The target was the fucolectin tachylectin-4 pentraxin-1 domain-containing protein from Mytilus, possibly a single domain of it.

Target sequence: MLLVLLIHTTALLTAVAQHNLTRFGTATQSSNIGGGYAVYAIRPPISNDFSLKICSHTYVDHSSNKPAWWMFKFSFGYAYITNITIYYREGFARRMDGFKLCVANTSITPPVSDSCYEDPDPGLPNTTQTISFNQLGQYVIYFDSKGSKETSGRYDRPTVELCYVAIDGRFITIM

Starting antibody Fv, with heavy (HC) and light (LC) chains each numbered sequentially: VH: QVQLQESGPGLVAPSQSLSITCTVSGFSLTSYYVNWVRQPPGKGLEWLGMIKTSGKTYYNSALKSRLSISKDNSKSQVFLKMNSLHTDDTARYYCARFDDFFLEYWGQGTTLTVSS VL: DIVLTQSPASLSASVGETVTITCRASGNIGIYLAWYQQKQGKSPQLLVYYASNLEDGVPSRFSGSGSGTQYSLKINSLQPDDFGSYYCQHLYDYPYTFGGGTKLEIK

Predicted starting complex, target first:
């Protein structure tokens, strides 16, 4: 009873203090070769304006049908995640078709999580989206196994191109 | 069919301004970037700049004080403007569709001669 | 600005020969290099993207290689249709500069 009341009081104080948690972790991705490193998606600037020096970019492997993913891990274990805003490469919404965005407790891909947002059909997704999760997690995973079809028929293989991922939430504080 | 076609004035006097129009079909300017490239007679290719779907522009650093790229999405047109022309600006001017770190589709180009 | 140095500037070869054209970047551009062919009086045409991937419809006798700062375009068993000019371009960072070109002529 007393511990529940103390946790409730502490949660009220921390619940009004939302934070950008993006800087409190590390990023990896399924592939990379020269530029477009995963860590760029957790650093400023906050925009959709793509450059290999400021955005993540997975390598497109035309010889295989491997999934593409980008993954964030909190350095301190778990956080309560309220919202995630993705800033996907401007002009390339067609490559987001069929994507999943998951809050997960493990680094397994495909993600094994009950808390995934899946890109709905029909239509092209917005390259900037805010997705609500309200979920405790250690990992944020952007995952695409469907791929895309370019106007010219190229790039039917999955790829991920994230310029920034804003992770909003709060630290869990135990008094 | 993806197509790009440049049109321009052909002949312009020094110190005047150039305006070249790139008309595109088979794709939307809300989905693809467009680059401008020129080629002086008998010489190599020179990248001039790019316009992204947002309208944000990037230019060749040596020429950026004289260049302006704009577009009209509803007309499927991209515009290259260049001020203070020199005879060295005599070239064939191309527009090309940017496709993820390469230029896949090119227009036929239009020739500009800068001469008095 | 990243400068691309293309070698040789011109090359004479006979049908059936194998030729190699090189492109050297003044800074690391990873795999973000494209090769174009331009025939006399025509627009450039994409041959290779991502340093080594052939564009659809390009004959398999063409091959691209390299990463970092050193790149090559190799043409095996030259055909009459292969004569013309070749350009490399990097698209790693602005400006997206071209190499100086290589003119491939029939011997």
């Amino acid at each position: 009873m007393l511990l529940v009341l103390l946790i409730h009081t502490t949660a009220l104080l921390t619940a009004v203090a939302q934070h950008n948690l993006t800087r409190f972790g590390t990023a990896t991705q399924s592939s990379n070769i020269g530029g477009g490193y995963a860590v760029y998606a957790i650093r400023p600037p906050i925009s959709n304006d793509f450059s290999l020096k400021i955005c993540s970019h997975t390598y497109v492997d035309h010889s295989s049908n491997k999934p593409a993913w980008w993954m964030f891990k909190f350095s301190f274990g778990y956080a309560y995640i309220t919202n995630i805003t993705i800033y996907y490469r401007e002009g390339f919404a067609r490559r987001m078709d069929g994507f999943k965005l998951c809050v997960a407790n493990t680094s397994i891909t495909p993600p094994v999580s009950d808390s995934c947002y899946e890109d709905p059909d029909p239509g092209l997704p917005n390259t900037t989206q805010t997705i609500s999760f309200n979920q405790l997690g250690q990992y944020v995973i952007y995952f695409d196994s469907k791929g895309s079809k370019e106007t010219s028929g190229r790039y039917d293989r999955p790829t991920v191109e994230l310029c920034y991922v804003a992770i909003d939430g709060r630290f869990i504080t135990i008094m | 069919q993806v197509q790009l076609q440049e049109s321009g004035p052909g002949l312009v006097a020094p110190s005047q301004s150039l305006s070249i129009t790139c008309t595109v079909s088979g794709f939307s300017l809300t989905s693809y970037y467009v680059n401008w490239v020129r080629q002086p007679p008998g010489k190599g290719l020179e990248w001039l700049g790019m316009i992204k779907t947002s309208g944000k522009t990037y230019y060749n650093s040596a020429l950026k004080s004289r260049l302006s790229i704009s577009k009209d999405n509803s007309k499927s047109q991209v515009f290259l403007k260049m001020n203070s022309l020199h005879t060295d600006d005599t070239a064939r001017y191309y527009c090309a569709r940017f496709d993820d770190f390469f230029l896949e589709y090119w227009g036929q180009g239009t020739t500009l001669t800068v001469s008095s | 600005d990243i400068v691309l140095t293309q070698s040789p500037a011109s090359l004479s070869a006979s049908v059936g020969e194998t030729v190699t054209i090189t492109c050297r970047a003044s800074g690391n551009i990873g795999i973000y290099l494209a090769w174009y062919q331009q025939k006399q009086g025509k627009s450039p045409q994409l041959l290779v993207y991502y340093a080594s991937n052939l564009e659809d419809g390009v004959p398999s006798r063409f091959s691209g290689s390299g990463s970092g700062t050193q790149y090559s375009l190799k043409i095996n068993s030259l055909q009459p249709d292969d004569f013309g000019s070749y350009y490399c371009q990097h698209l790693y960072d602005y400006p997206y500069t071209f190499g100086g070109g290589t003119k491939l002529e029939i011997k």

All structures and effects on binding were computed, and none was measured experimentally.

The first variant combined HC T53V and LC D93S. HC Thr53 had hydrogen-bonded to target Glu90 and rested on Gly91, while LC Asp93 had formed a salt bridge with target Lys53. With these changes, the binder was predicted to rank far below the starting design, which remained the template. No reliable pose emerged. Valine lacks threonine's hydroxyl and serine lacks aspartate's charge, so either loss could have mattered.

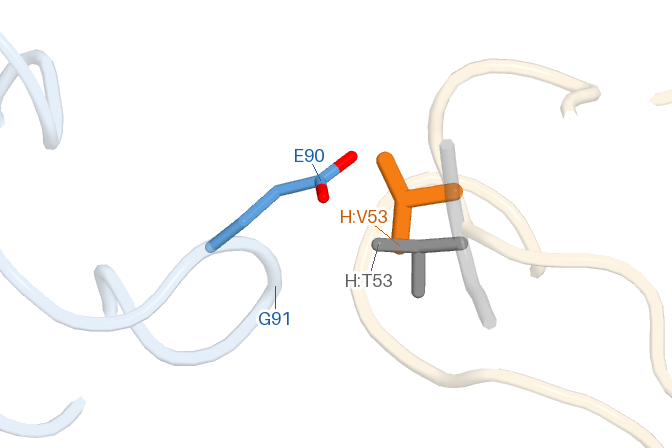
HC T53V beside target Glu90 and Gly91, with the old side chain gray, the new one orange and target residues blue. Only one of the repeated predictions is pictured each time, with dashes for its possible hydrogen bonds; the text goes by what most predictions agree on, which may be fewer bonds.

LC I31V and LC Y50L came next. LC Ile31 had packed against target Ile33 and Tyr59, and LC Tyr50 against target Val60. This pair improved predicted affinity and became the template. Both smaller side chains lay against target Ile33. LC Tyr32 also reached that isoleucine and traded its hydrogen bond to target His57 for one to the Gly34 backbone. Trimming bulk may have let the light chain settle around this hydrophobic loop residue.

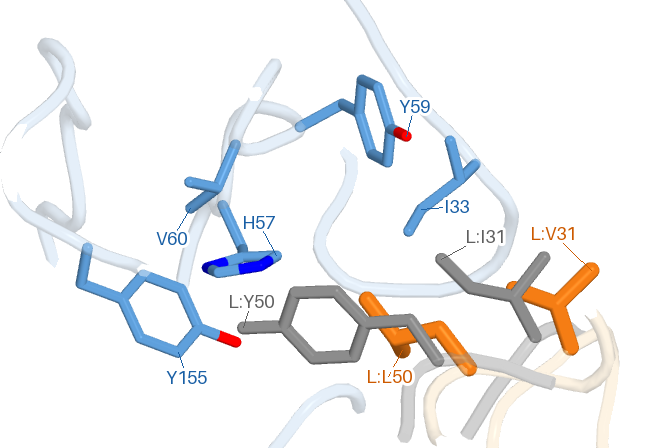
LC Y50L and I31V with target Ile33, His57, Tyr59, Val60 and Tyr155.

HC Y33R was paired with LC Y49E. HC Tyr33 had hydrogen-bonded to the side chain and backbone of target Glu90 and packed on Phe92. LC Tyr49, a framework residue, had touched target Arg154 and hydrogen-bonded to His62. Once these changes were made, the binder was expected to bind far worse, and it could not be placed with confidence. Although each new charge had an opposite charge nearby, that apparently could not make up for the lost aromatic rings.

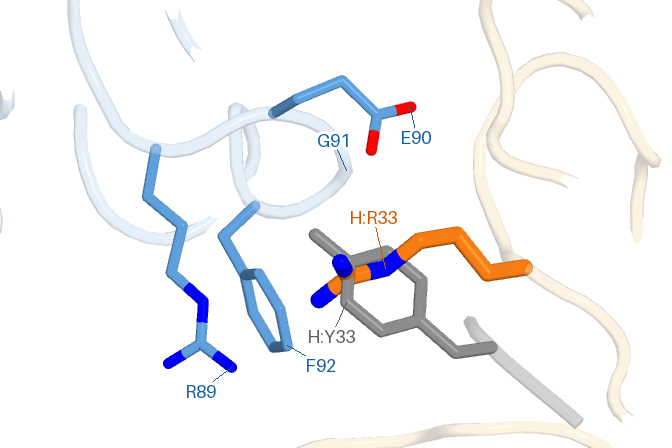
HC Y33R with target Arg89, Glu90, Gly91 and Phe92.

Another variant joined HC Y33V to HC F102Y, removing the same tyrosine from target Glu90 and Phe92 and adding a hydroxyl to a ring that lay on target Arg154. With both in place, modelled binding was much weaker than for the template, again without a dependable pose. Valine has neither tyrosine's reach nor its hydroxyl, making it the likelier cause, though the milder change was not tested alone.

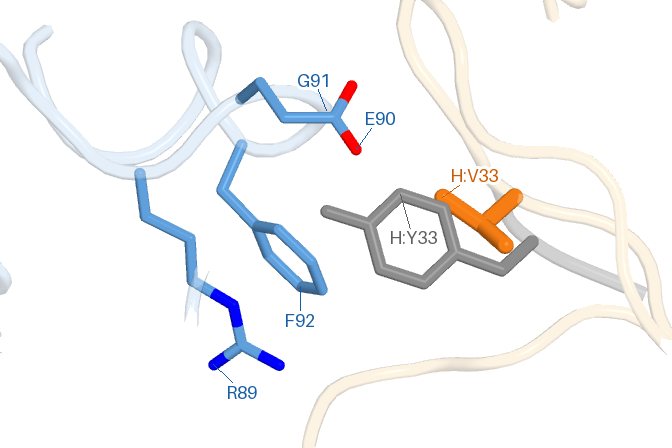
HC Y33V with target Arg89, Glu90, Gly91 and Phe92.

HC Y32E and LC L91E introduced acids where HC Tyr32 had packed on target Arg94 and LC Leu91 had grazed target Leu52. The binder ranked below the template in the predictions. HC Glu32 formed a salt bridge with target Arg94 but sat near Glu150, and LC Glu91 put a charge beside target Leu52. HC Tyr33, Thr53 and Ser54 also lost hydrogen bonds to target Glu90. Repulsion and disturbed bonding probably outweighed the new ion pair.

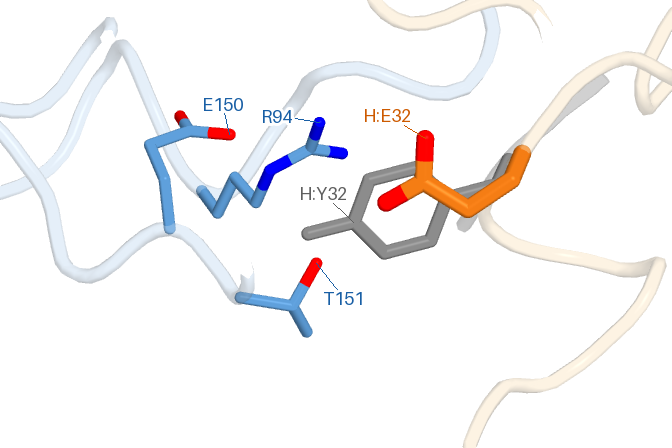
HC Y32E with target Arg94, Glu150 and Thr151.

In CDR-H2, HC S54D was combined with HC Y58R. HC Ser54 had lain against target Glu90, bonding to it through the backbone, and HC Tyr58 had hydrogen-bonded to target Asp49. These changes sharply weakened predicted affinity. HC Arg58 made a salt bridge with target Asp49, but HC Asp54 faced the like charge of target Glu90, and HC Lys52 lost its bond to the target Phe50 backbone. Placing acid against acid was the most plausible cost.

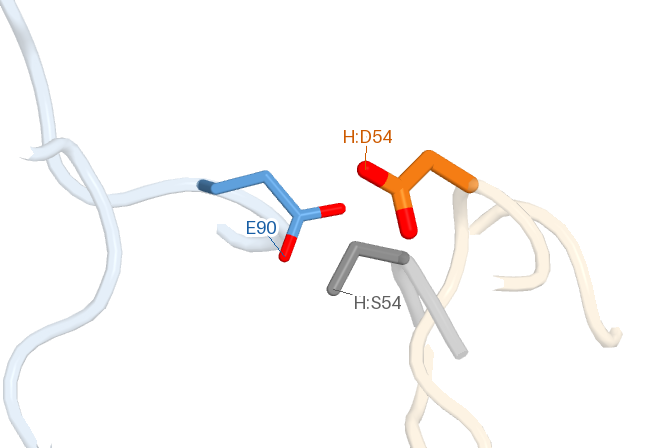
HC S54D next to target Glu90.

HC G26N and LC D93W altered a glycine that just brushed target Thr151 and the aspartate paired with target Lys53. Carrying them, the binder was expected to bind worse. HC Asn26 remained marginal, while LC Trp93 packed on target Ser51 and Lys53. The added surface seemed a poor exchange for the salt bridge, although losing a flexible glycine may also have contributed.

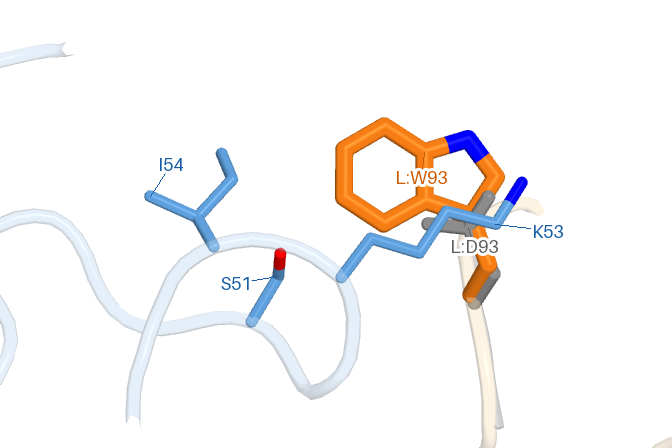
LC D93W with target Ser51, Lys53 and Ile54.

HC R97A was tried with LC Y32R. HC Arg97 had hydrogen-bonded to target Thr151. LC Tyr32 had packed against target Ile33, Gly34 and Leu52 and bonded to the Gly34 backbone. With this pair in place, computed binding was far weaker, and the pose was too uncertain to read. Alanine could not supply the side-chain hydrogen bond, and arginine was presumably a poor match for the tyrosine's nonpolar surroundings.

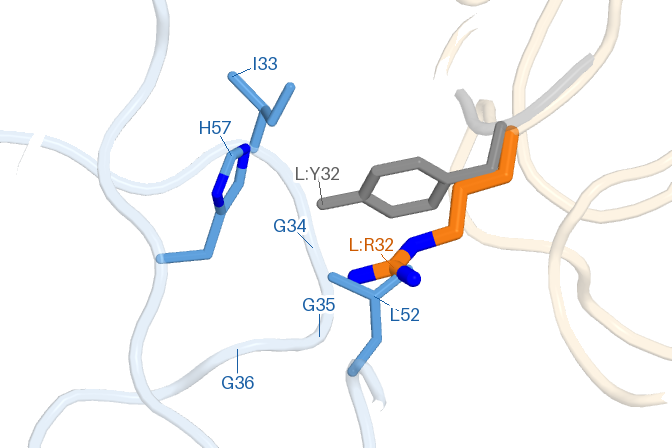
LC Y32R, laid onto the template's pose, with target Ile33, Gly34, Gly35, Gly36, Leu52 and His57.

HC R97H and HC Y105W replaced the arginine bonded to target Thr151 and a tyrosine at the fringe of target Ser152. The binder was predicted to rank alongside the template, which was retained. HC His97 kept the bond to target Thr151, HC Trp105 made no lasting contact, and hydrogen bonds around target Glu90 rearranged. A hydrogen-bonding group therefore seemed sufficient at HC 97, even without arginine's full charge.

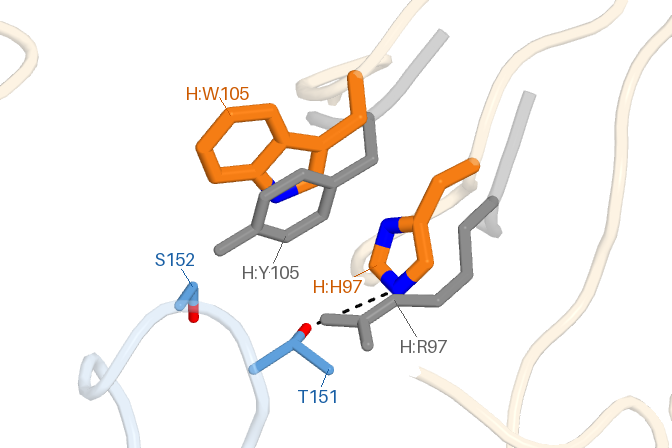
HC R97H and Y105W with target Thr151 and Ser152.

HC E104D shortened an acid that formed a salt bridge with target Arg154, and LC G30Y added a ring where there had been no persistent contact. Together they raised predicted affinity and were carried forward. HC Asp104 preserved the bridge, LC Tyr30 packed on target Gly34, and HC Asp99 gained a salt bridge to target Arg94. Glycine leaves the backbone accessible to a flat ring, so that extra packing may have helped, but the two changes were not separated.

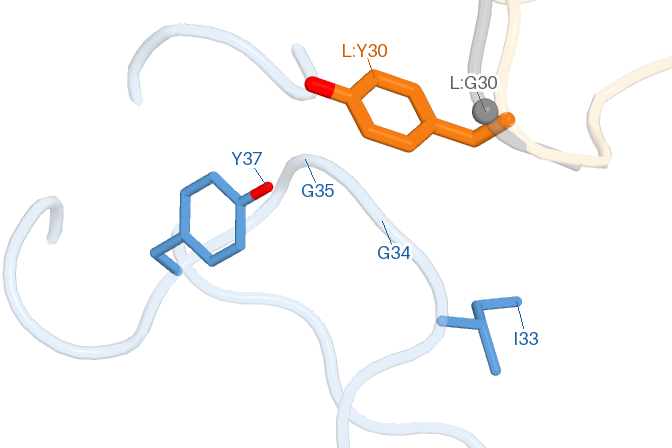
LC G30Y with target Ile33, Gly34, Gly35 and Tyr37.

HC Y33H was combined with HC D100Y. HC Tyr33 had engaged target Glu90 and Phe92, while HC Asp100 had formed salt bridges with target Arg89 and Arg95 despite lying near Glu161. After these changes, the binder was expected to bind much worse. The pose shifted, leaving HC His33 in only glancing contact with target Glu90 and Gly91. HC Tyr100 packed on target Val60, Tyr155 and Glu161 and bonded to Arg89 and the Thr58 backbone. These contacts apparently could not replace the lost charge pairing and the longer ring at HC 33.

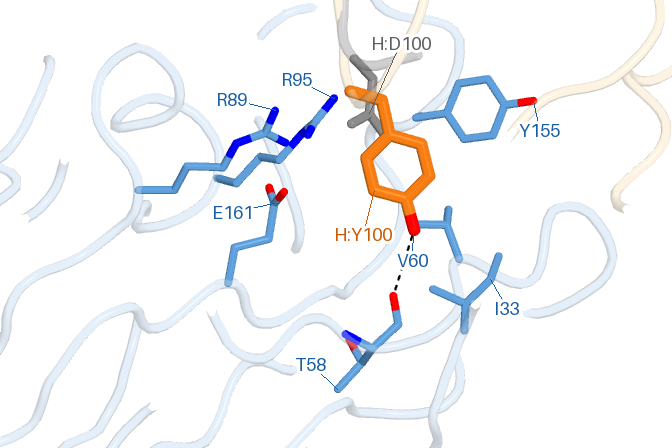
HC D100Y with target Ile33, Thr58, Val60, Arg89, Arg95, Tyr155 and Glu161.

LC S52K and LC L91A changed two residues without stable target contacts in the template. With them in place, predicted binding was stronger, and this variant became the template. LC Lys52 only skimmed target Tyr59, and LC Ala91 target Leu52, which hardly explained the gain. Elsewhere, HC Asp100 added a backbone hydrogen bond to target Arg89 and packing on Tyr155, while HC Asp104 packed against target Arg154. The benefit may have come indirectly, through better seating of CDR-H3.

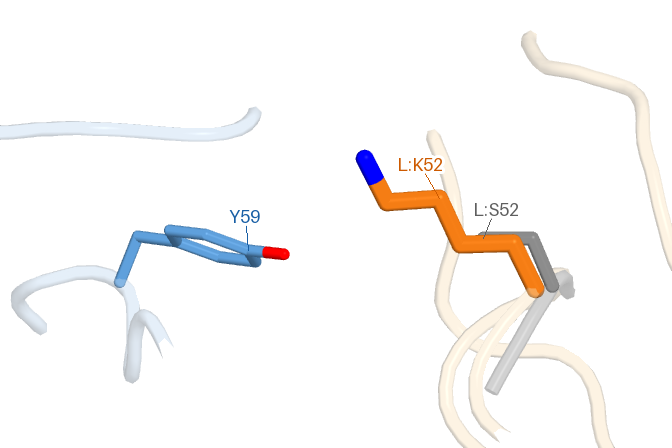
LC S52K beside target Tyr59.

HC Y32R and HC F102K put bases in place of rings that had packed on target Arg94 and on target Arg154 and Tyr155, respectively. The binder's predicted rank fell below the template's. HC Arg32 paired with target Glu150 but approached Arg94, HC Lys102 lay near target Arg154, and HC Asp99 lost its bridge to that arginine. Repulsion was the likely reason. At HC 32, either charge had now met a like-charged target neighbor, which neutral tyrosine avoided.

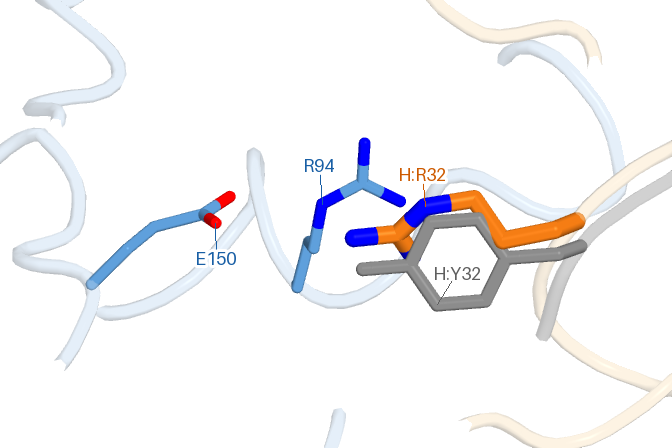
HC Y32R with target Arg94 and Glu150.

HC F98M and LC D56S affected peripheral contacts, since HC Phe98 had only grazed target Arg89, and LC Asp56 target Ser152 and Gly153. The pair lowered predicted affinity. Neither replacement touched the target consistently, and such small contact losses did not account for the result. The phenylalanine may have supported the shape of CDR-H3.

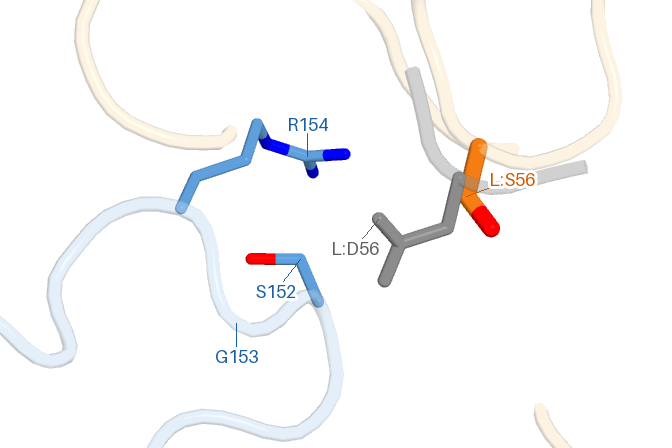
LC D56S with target Ser152, Gly153 and Arg154.

LC Y32R was then paired with LC D93L, replacing the tyrosine on target Ile33, Gly34 and Leu52 and the aspartate bridged to target Lys53. With these changes made, the binder was expected to bind worse. LC Arg32 kept the bond to the target Gly34 backbone and reached Phe50 but gave up the original packing. LC Leu93 merely brushed target Ser51. Lost packing and charge pairing probably both contributed. Because a pose survived here, HC R97A may have had a part in the earlier loss of pose, though the templates differed.

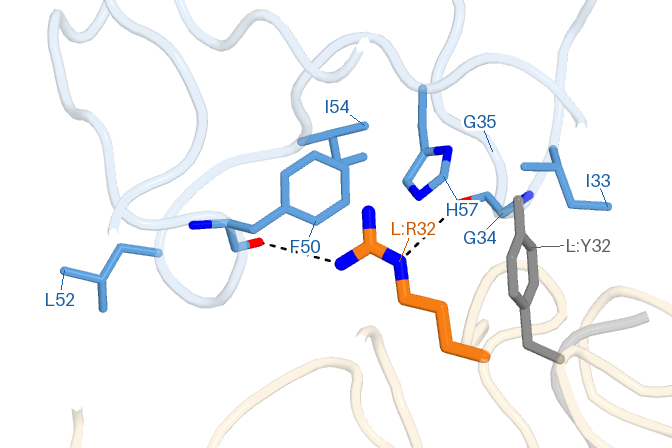
LC Y32R with target Ile33, Gly34, Gly35, Phe50, Leu52, Ile54 and His57.

The best design carried HC E104D and LC G30Y, I31V, Y50L, S52K and L91A. It had a confidently modelled interface and was predicted to rank far above the start.

Final sequence: VH: QVQLQESGPGLVAPSQSLSITCTVSGFSLTSYYVNWVRQPPGKGLEWLGMIKTSGKTYYNSALKSRLSISKDNSKSQVFLKMNSLHTDDTARYYCARFDDFFLDYWGQGTTLTVSS VL: DIVLTQSPASLSASVGETVTITCRASGNIYVYLAWYQQKQGKSPQLLVYLAKNLEDGVPSRFSGSGSGTQYSLKINSLQPDDFGSYYCQHAYDYPYTFGGGTKLEIK

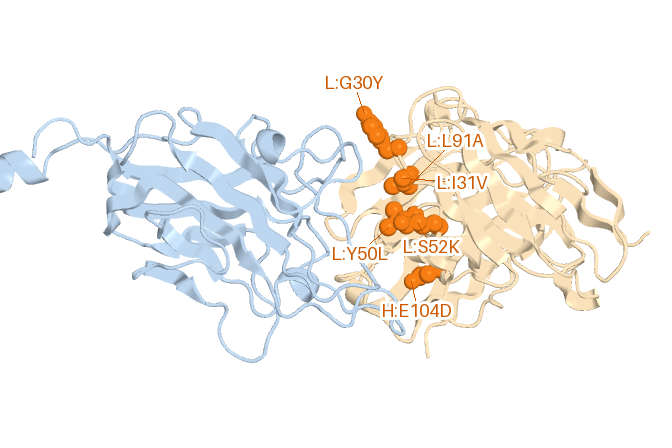
The final complex, with the target pale blue, the binder pale orange and side chains that differ from the start shown as orange spheres.

Although the changes always came in pairs, the predictions favored a consistent chemistry. The target's basic residues called for acids: HC Asp99, Asp100 and Asp104 and LC Glu55 against target Arg89, Arg94, Arg95 and Arg154, and LC Asp93 against target Lys53. Target Glu90 suited neutral hydrogen-bonding partners at HC Tyr33, Thr53 and Ser54, while target Asp49 was met by HC Lys52, Lys56 and Tyr58. Aromatic rings supplied much of the packing, with HC Phe101 on target Phe50, Leu52 and His57, HC Tyr32 on target Arg94, and HC Phe102 and LC Tyr49 on target Arg154. The target's Ile33–Gly34 loop favored tyrosines at LC 30 and 32, with smaller aliphatic residues at LC 31 and 50.

The predictions argued against replacing HC Tyr33 or LC Tyr32, removing the acids at HC 100 or LC 93, and placing a charge beside a like one, even where it gained a salt bridge.